Mutations in a minibinder against a bacterial pyrophosphokinase

The surface covered by the binder combined strands, helices and loops, with aromatic side chains lying beside a cluster of charged ones. It belonged to 2-amino-4-hydroxy-6-hydroxymethyldihydropteridine pyrophosphokinase, an enzyme of bacterial folate synthesis. All structures and binding outcomes described here were computed rather than measured.

Target sequence: MVWACVGIGSNIEPGQNVRRALAELRRRFGALTISTIYANPAVGFAGDDFLNLAVKFATALPVHELAAQLRAIEARHPARGGAAKFTARALDLDLLLYGDRVVDSPSLRVPRPEITRYAFVLRPLAEIAGDCLHPLLGVTLAELWVRFDRSQALLRPIVLPIE

Starting binder sequence: SDDDDEEAIEEAIEELAEAVAEVIEILREILDNPEGLSYEMLAELYEALKEAKYALQHVMIVLAERRARRRRRR

The predicted pose of the binder on its target:
Amino acid sequence: MVWACVGIGSNIEPGQNVRRALAELRRRFGALTISTIYANPAVGFAGDDFLNLAVKFATALPVHELAAQLRAIEARHPARGGAAKFTARALDLDLLLYGDRVVDSPSLRVPRPEITRYAFVLRPLAEIAGDCLHPLLGVTLAELWVRFDRSQALLRPIVLPIE
Amino acid sequence: SDDDDEEAIEEAIEELAEAVAEVIEILREILDNPEGLSYEMLAELYEALKEAKYALQHVMIVLAERRARRRRRR
């Protein structure tokens, strides 16, 4: 059993799609630790902000099988038809961490490089897994968040009825 | 300040450009030998696209924040 951390993002009906994703992840992987949900503004879209959050759960699945199952869940939430655009996403699920494993292959990067690049990835992850070490950097995710350039971290926490 | 906003936007766009350049490099490899297209190359492309997606989201956030700051100055 290892702790897996998964990043979740959506900007198409994001409340509905986040709720659906959480229900499916709970059904497949059991009990989830769920971060605060953060809203990010989305310039260039009509109306919807991005929602970003992270979840943590225990799993016995091998890392590549877990990643494949996350891709399968994404595939069931395609962008709405018509003039779909690269920036329009019903659901993104990204394996951020898998215990202390380092995977560096063409098809899978764990820990994901975005953990240290973007507040909308790091903030929710550090909230639920702050005591975990980043396996490549050897510092905790909480310490990474303290060091992060917070002048550009204008995330807005929101409350969704998730049950 | 306006200078801080412009610098933040330029940095975000540079990150996006780097991510897109990686996507283009992989696509050029595929186009150079389409008969050799493999699952591994498509998985590599998929991962590069995820990185570009995150970079683009960041650009959109930085632009929205500049717009909000400019509205507050009035």

The 74-residue binder met the target through its second helix. Each step mutated the reference, meaning the best design so far, and was compared with it. Below, mutated residues belong to the binder and their contact partners to the target.

Step 1 combined E44D and Q57V. E44 had rested on target P106, while Q57 had lain against F50 and F120 and hydrogen-bonded to N52. Given these mutations, the model would expect diminished binding, and they were dropped. No reliable complex emerged. Valine cannot make glutamine's hydrogen bond, but the two mutations could not be judged separately.

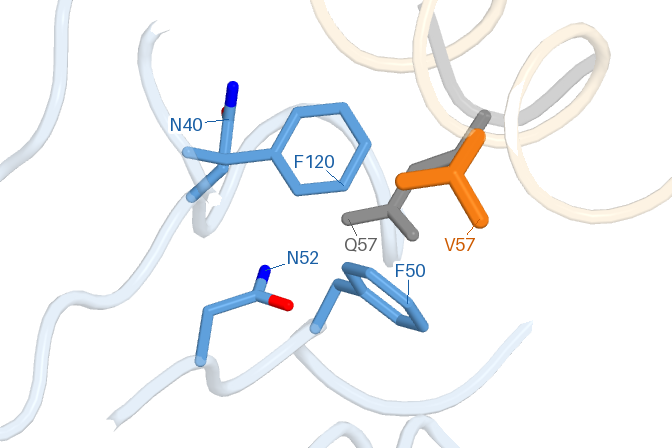
Q57V near target N40, F50, N52 and F120, with the old side chain gray, the new one orange and target residues blue. Only one of the repeated predictions is pictured each time, with dashes for its possible hydrogen bonds; some don't hold up in repeat predictions, and the text doesn't count them.

Step 2 paired A8L, at a first-helix residue that grazed target Q152, with L56F, at one touching T87. The binder appeared in the prediction to bind about as tightly, and the reference stood. L8 found no lasting partner and F56 still touched T87, so the extra bulk seemed to add little.

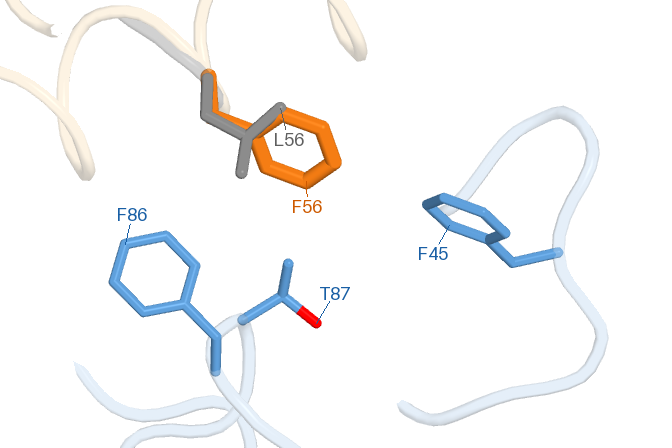
L56F with target F45, F86 and T87.

Step 3 made E65I, replacing a glutamate that lay against target L154. With it in place, the target was predicted to be engaged better, and this became the reference. I65 contacted Q152, A153 and L154, and binder R69 gained a hydrogen bond to the S151 backbone. A nonpolar side chain probably suited this loop better than a charged one.

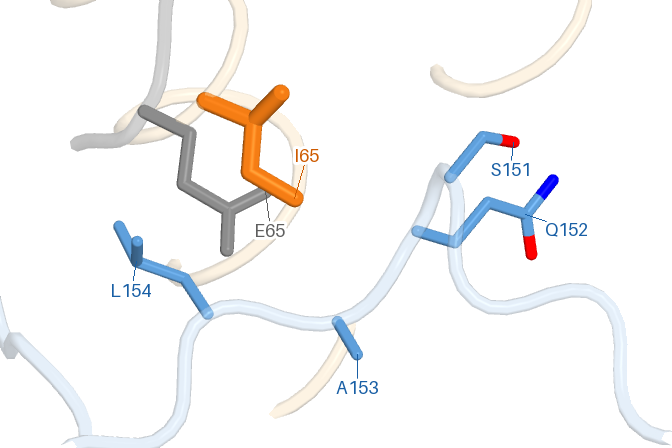
E65I beside target S151, Q152, A153 and L154.

Step 4 introduced A8S, where alanine now rested on target Q152. Computed recognition of the target roughly equalled that of the reference, which was retained. Serine made no persistent contact, suggesting that this one mattered little.

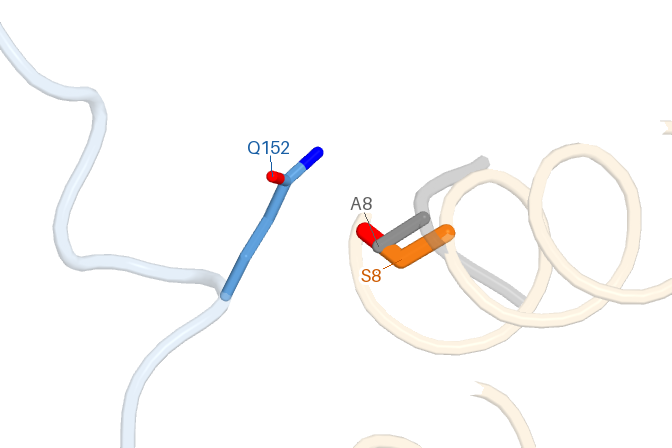
A8S and target Q152.

Step 5 combined Y54F and L56Y. Y54 had hydrogen-bonded to target D94 and pressed against it, E114, Y118 and F120; L56 had touched F86 and T87. The predicted effect on binding was an improvement, and both were carried forward. F54 gave up the hydrogen bond but reached V121, Y56 added F50, and binder K53 formed a salt bridge with D94. Closer packing may have outweighed the lost bond, though neither mutation was isolated.

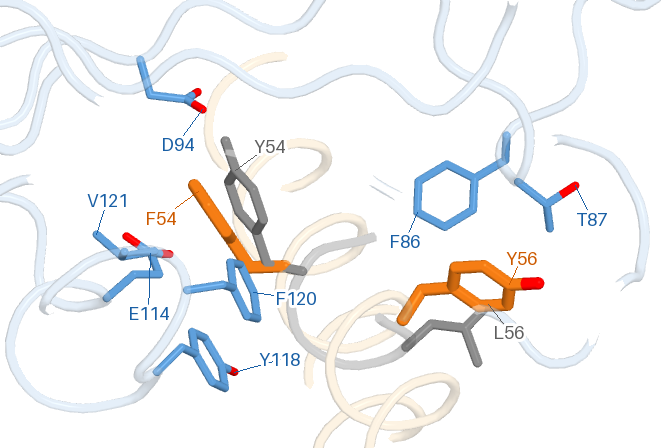
Y54F and L56Y among target F86, T87, D94, E114, Y118, F120 and V121.

Step 6 made F54I, replacing the ring seated among target D94, E114, Y118, F120 and V121. The binder was expected to bind far less tightly, and phenylalanine stayed. I54 lost D94 and V121, and binder K53 lost its bridge to D94. The shorter, branched side chain apparently could not fill the pocket.

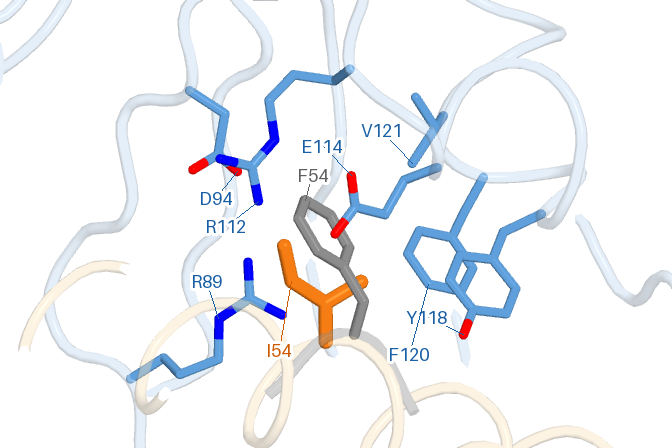
F54I with target D94, E114, Y118, F120 and V121.

Step 7 tested I65F, where isoleucine touched target Q152, A153 and L154. Given this mutation, the model would expect weaker binding, so it was discarded. F65 kept Q152 and L154 but missed A153, perhaps because a rigid ring followed the loop less well.

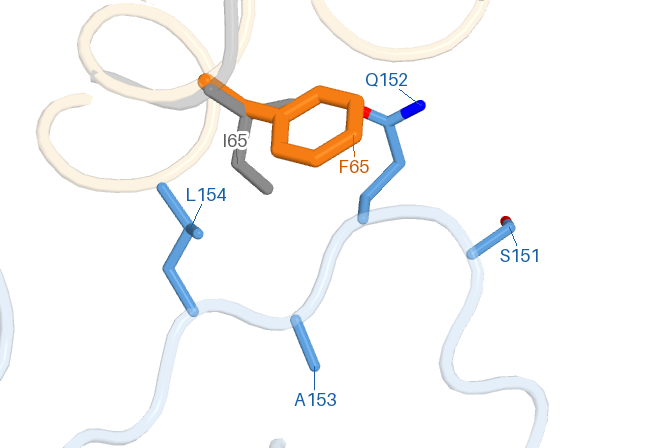
I65F against target Q152, A153 and L154.

Step 8 paired E44D with Q57N, shortening the residue on target P106 and the one contacting F50, N52 and F120. The modelled binder appeared to bind much less tightly, and neither was kept. Again the complex could not be placed with confidence. Asparagine may have lacked glutamine's reach, but E44D, shared with step 1, could equally have been responsible.

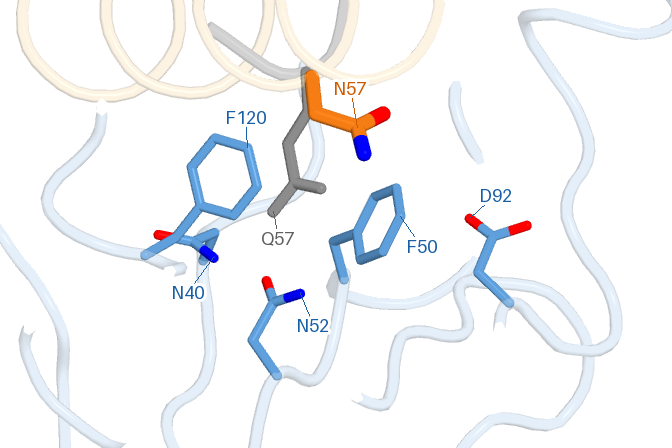
Q57N near target N40, F50, N52 and F120.

Step 9 combined A43G and E51A. A43 had touched target S107, and E51 had formed a salt bridge with R109. With both in place, the target was predicted to be engaged about as well as by the reference, which remained. Both new residues only brushed the target. Salt bridges gained from binder E47 to R71 and binder K50 to E74 may have compensated.

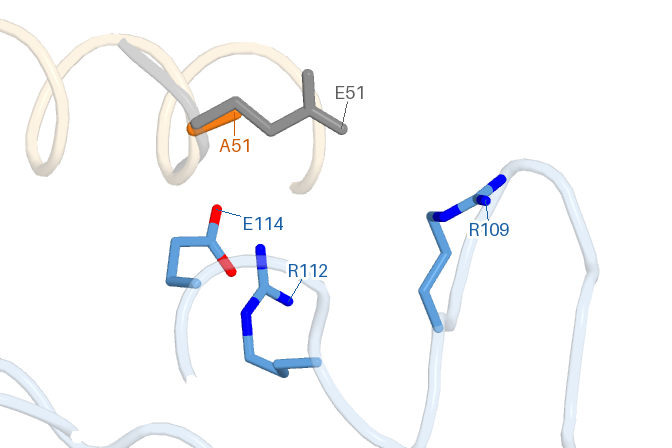
E51A with target R109, R112 and E114.

Step 10 introduced L49R at a leucine only marginally in contact with target F86. Predicted recognition improved, and the variant became the reference. R49 lay near R89, a like charge, which did not explain the gain. The benefit may have been indirect, since binder D5 gained a hydrogen bond to Q152 and binder K50 a salt bridge to E74.

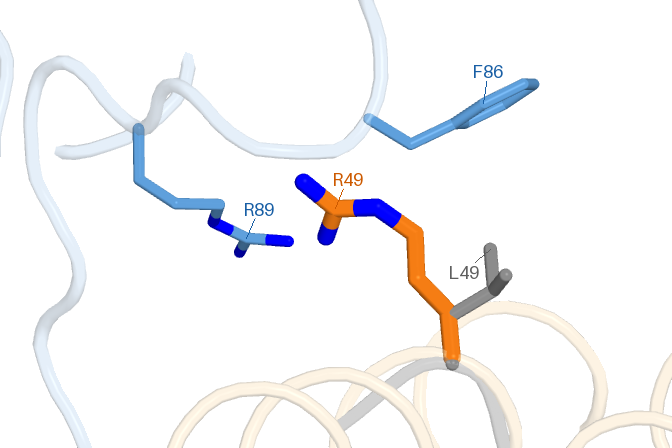
L49R beside target F86 and R89.

Step 11 made Y46Q, F54Y, Y56L and M60G. Y46 had touched target R71 and hydrogen-bonded to E74, F54 had filled its pocket, Y56 had touched T87, and M60 had lain on F50. The computed effect on binding was a reduction, and the set was dropped. Q46 kept the E74 bond, Y54 bonded to D94 but lost V121, L56 moved to F45, and G60 left F50. Reduced nonpolar contact was a plausible cause.

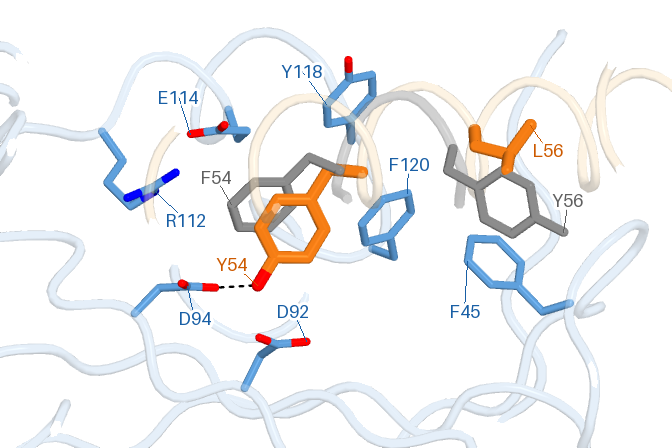
F54Y and Y56L with target F45, D94, E114, Y118 and F120.

Step 12 combined I26V, Y46Q, F54Y and I65Q. I26 had no stable partner, Y46 contacted target R71 and E74, F54 occupied its pocket, and I65 covered Q152, A153 and L154. The binder was expected to bind less tightly, leaving the reference unchanged. V26 made no lasting contact, Q46 bonded to R71, and Y54 bonded to D94 with its packing intact. Q65 only skimmed the loop, where binder D5, A8 and R69 also lost contact, possibly explaining the decline.

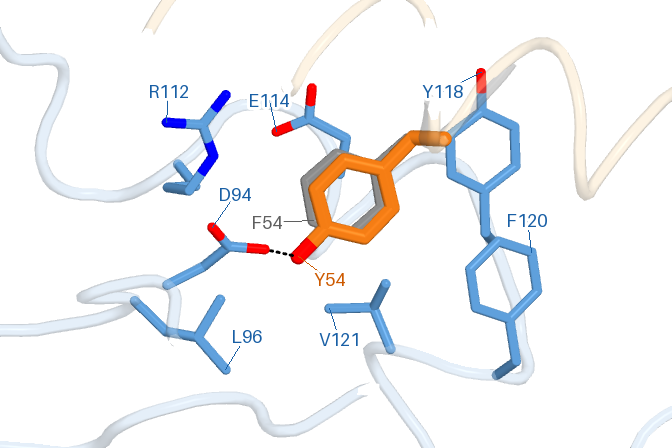
F54Y among target D94, E114, Y118, F120 and V121.

Step 13 made E51R, reversing the charge of the residue paired with target R109. Given this mutation, the model would expect essentially unaltered binding, and it was not adopted. R51 just grazed R112 and E114. As in step 9, the salt bridge seemed dispensable.

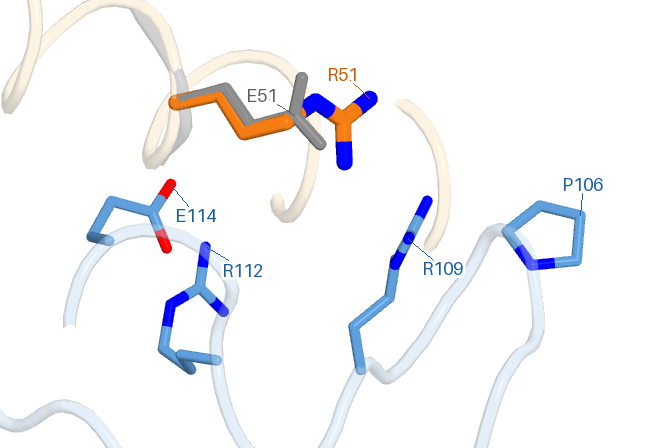
E51R near target R109, R112 and E114.

Step 14 brought together E44Q, Y46D, E51R and A64W. The old residues had contacted target P106, R71 and E74, R109, and P41, respectively. The binder appeared in the model to bind more tightly, and all four entered the reference. Q44 added S107, D46 formed a salt bridge with R89, and W64 spread across P41, V43 and L154. These gains presumably outweighed the like charges of D46 near E74 and R51 near R109, though no single mutation could be credited.

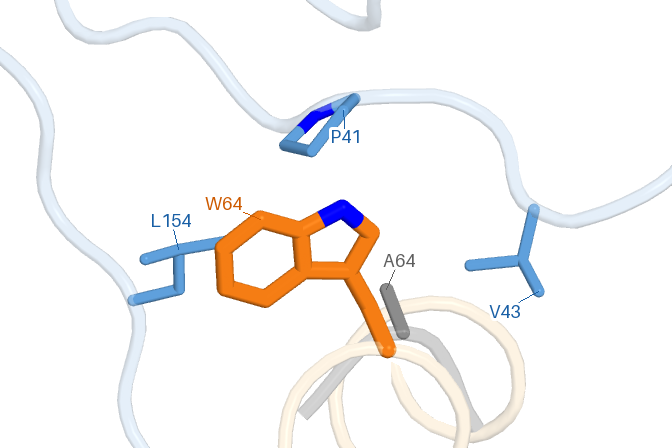
A64W with target P41, V43 and L154.

Step 15 paired F54Q, at the pocket ring, with R69D, at the arginine bonded to the target S151 backbone. With these in place, the target was predicted to be engaged less well, and both were rejected. Q54 hydrogen-bonded to D94 and R112 but lost E114 and V121, while D69 had no regular partner. Polar bonds apparently did not make up for the combined losses.

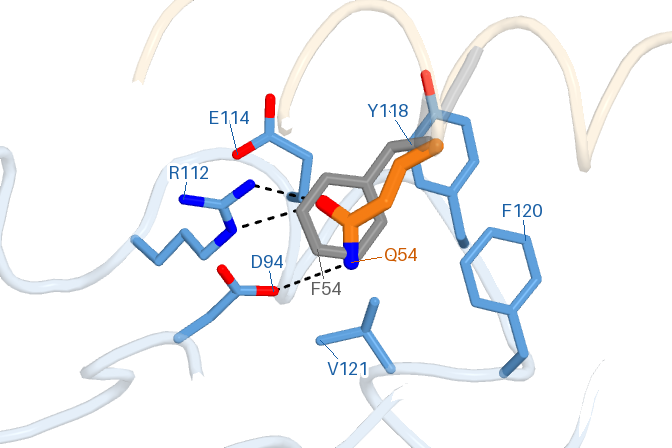
F54Q among target D94, R112, E114, Y118, F120 and V121.

Step 16 made D4V, A43R, R51Y and L63S. D4 and A43 had brushed target Q152 and S107, R51 had sat near R109, and L63 had rested on V43. Computed recognition was poorer, so the reference stood. Y51 bonded to R109 and touched P113 and E114, but V4 made no stable contact, S63 largely withdrew from V43, and R43 approached the like-charged R71. Repulsion and lost packing may both have contributed.

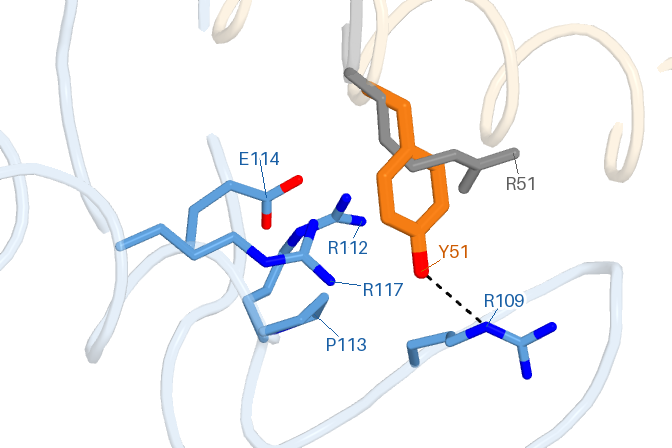
R51Y with target R109, P113 and E114.

Step 17 returned to I65F, with isoleucine still on target Q152, A153 and L154. The predicted effect on binding was a reduction, and isoleucine stayed. F65 kept those partners this time, but binder D5, K53 and Q57 lost hydrogen bonds to Q152, N11 and N40, respectively. The larger ring may have shifted the binder.

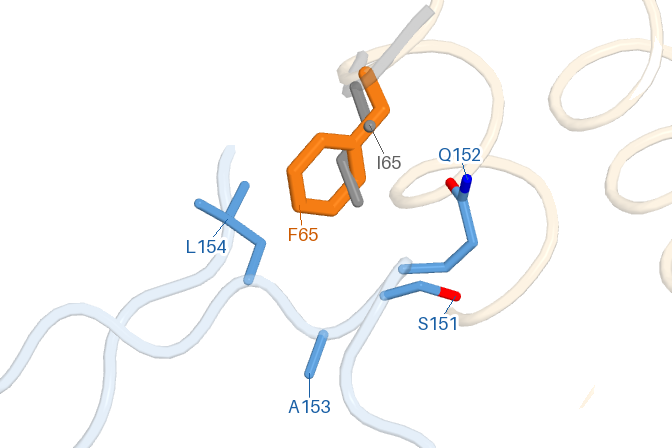
I65F beside target S151, Q152, A153 and L154.

Step 18 introduced A55N at an alanine just within reach of target Y118. The binder was expected to bind about as tightly, and the reference was retained. N55 hydrogen-bonded to Y118 while binder E15 ceased to, probably an even exchange.

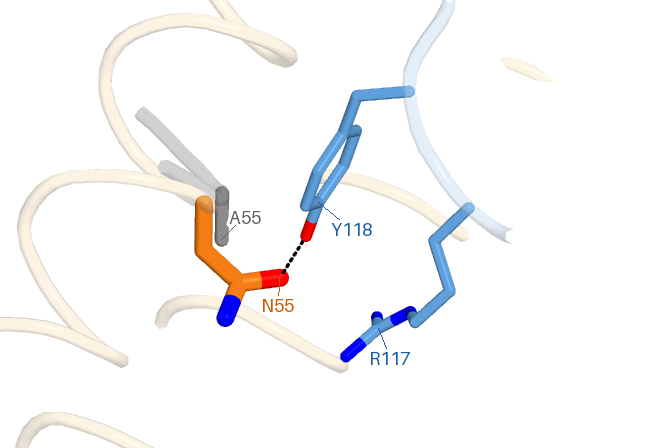
A55N near target R117 and Y118.

Step 19 combined R51A, F54Y, Q57Y and R69K. R51 had lain near target R109, F54 had filled its pocket, Q57 had bonded to N40 and N52 alongside F50 and F120, and R69 had bonded to S151. Given these mutations, the model would expect greatly diminished binding, and none was kept. A51 made scant contact, Y54 bonded to D94, and K69 lost S151. Y57 traded its bonds for one to N11, while binder Y56 and M60 left F50, suggesting crowding there, although the cause was not isolated.

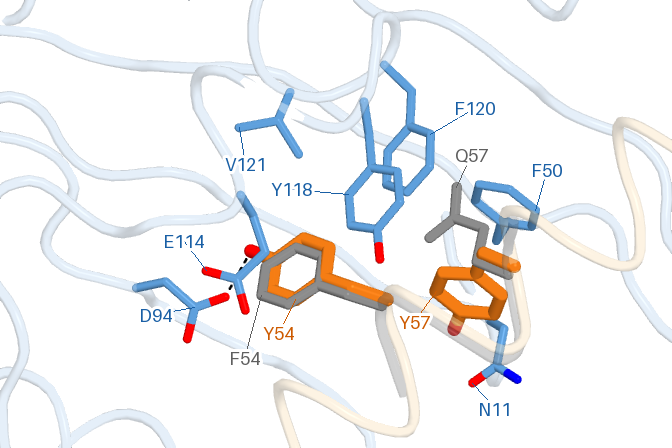
F54Y and Q57Y with target N11, F50, D94, F120 and V121.

The best design was that of step 14, carrying E44Q, Y46D, L49R, E51R, Y54F, L56Y, A64W and E65I. Its complex was modelled with confidence, and it was predicted to bind far better than the starting design.

Final binder sequence: SDDDDEEAIEEAIEELAEAVAEVIEILREILDNPEGLSYEMLAQLDEARKRAKFAYQHVMIVLWIRRARRRRRR

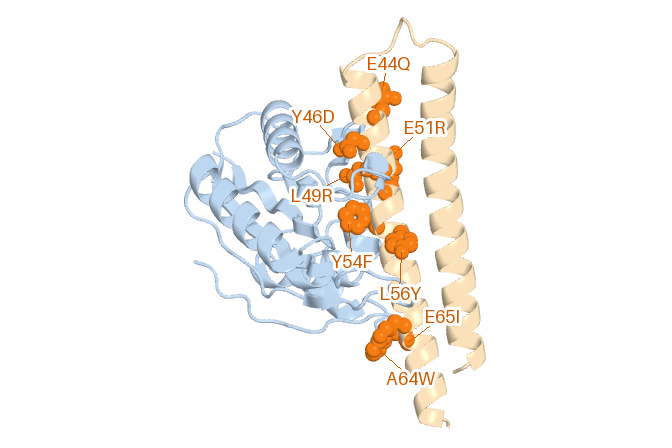
The final complex, with the target pale blue, the binder pale orange and side chains that differ from the start as orange spheres.

Overall, the predictions favored an aromatic ring at binder position 54, against target Y118, F120 and V121, and isoleucine at 65, on the Q152–L154 loop. With less certainty, they favored phenylalanine over tyrosine at 54, glutamine at 57 for target N40 and N52, tyrosine at 56 and methionine at 60 on F50, and tryptophan at 64 across P41, V43 and L154. In the charged region, the best design used binder K50 for target E74 and D94, and binder R49 and K53 for D92, while binder R69 held the S151 backbone. Positions 8, 51 and 55 tolerated change. The predictions argued against isoleucine at 54 and phenylalanine at 65 and, from combined mutations only, against replacing Q57 or R69, shortening residue 44 to aspartate, or placing glutamine at 54 or 65.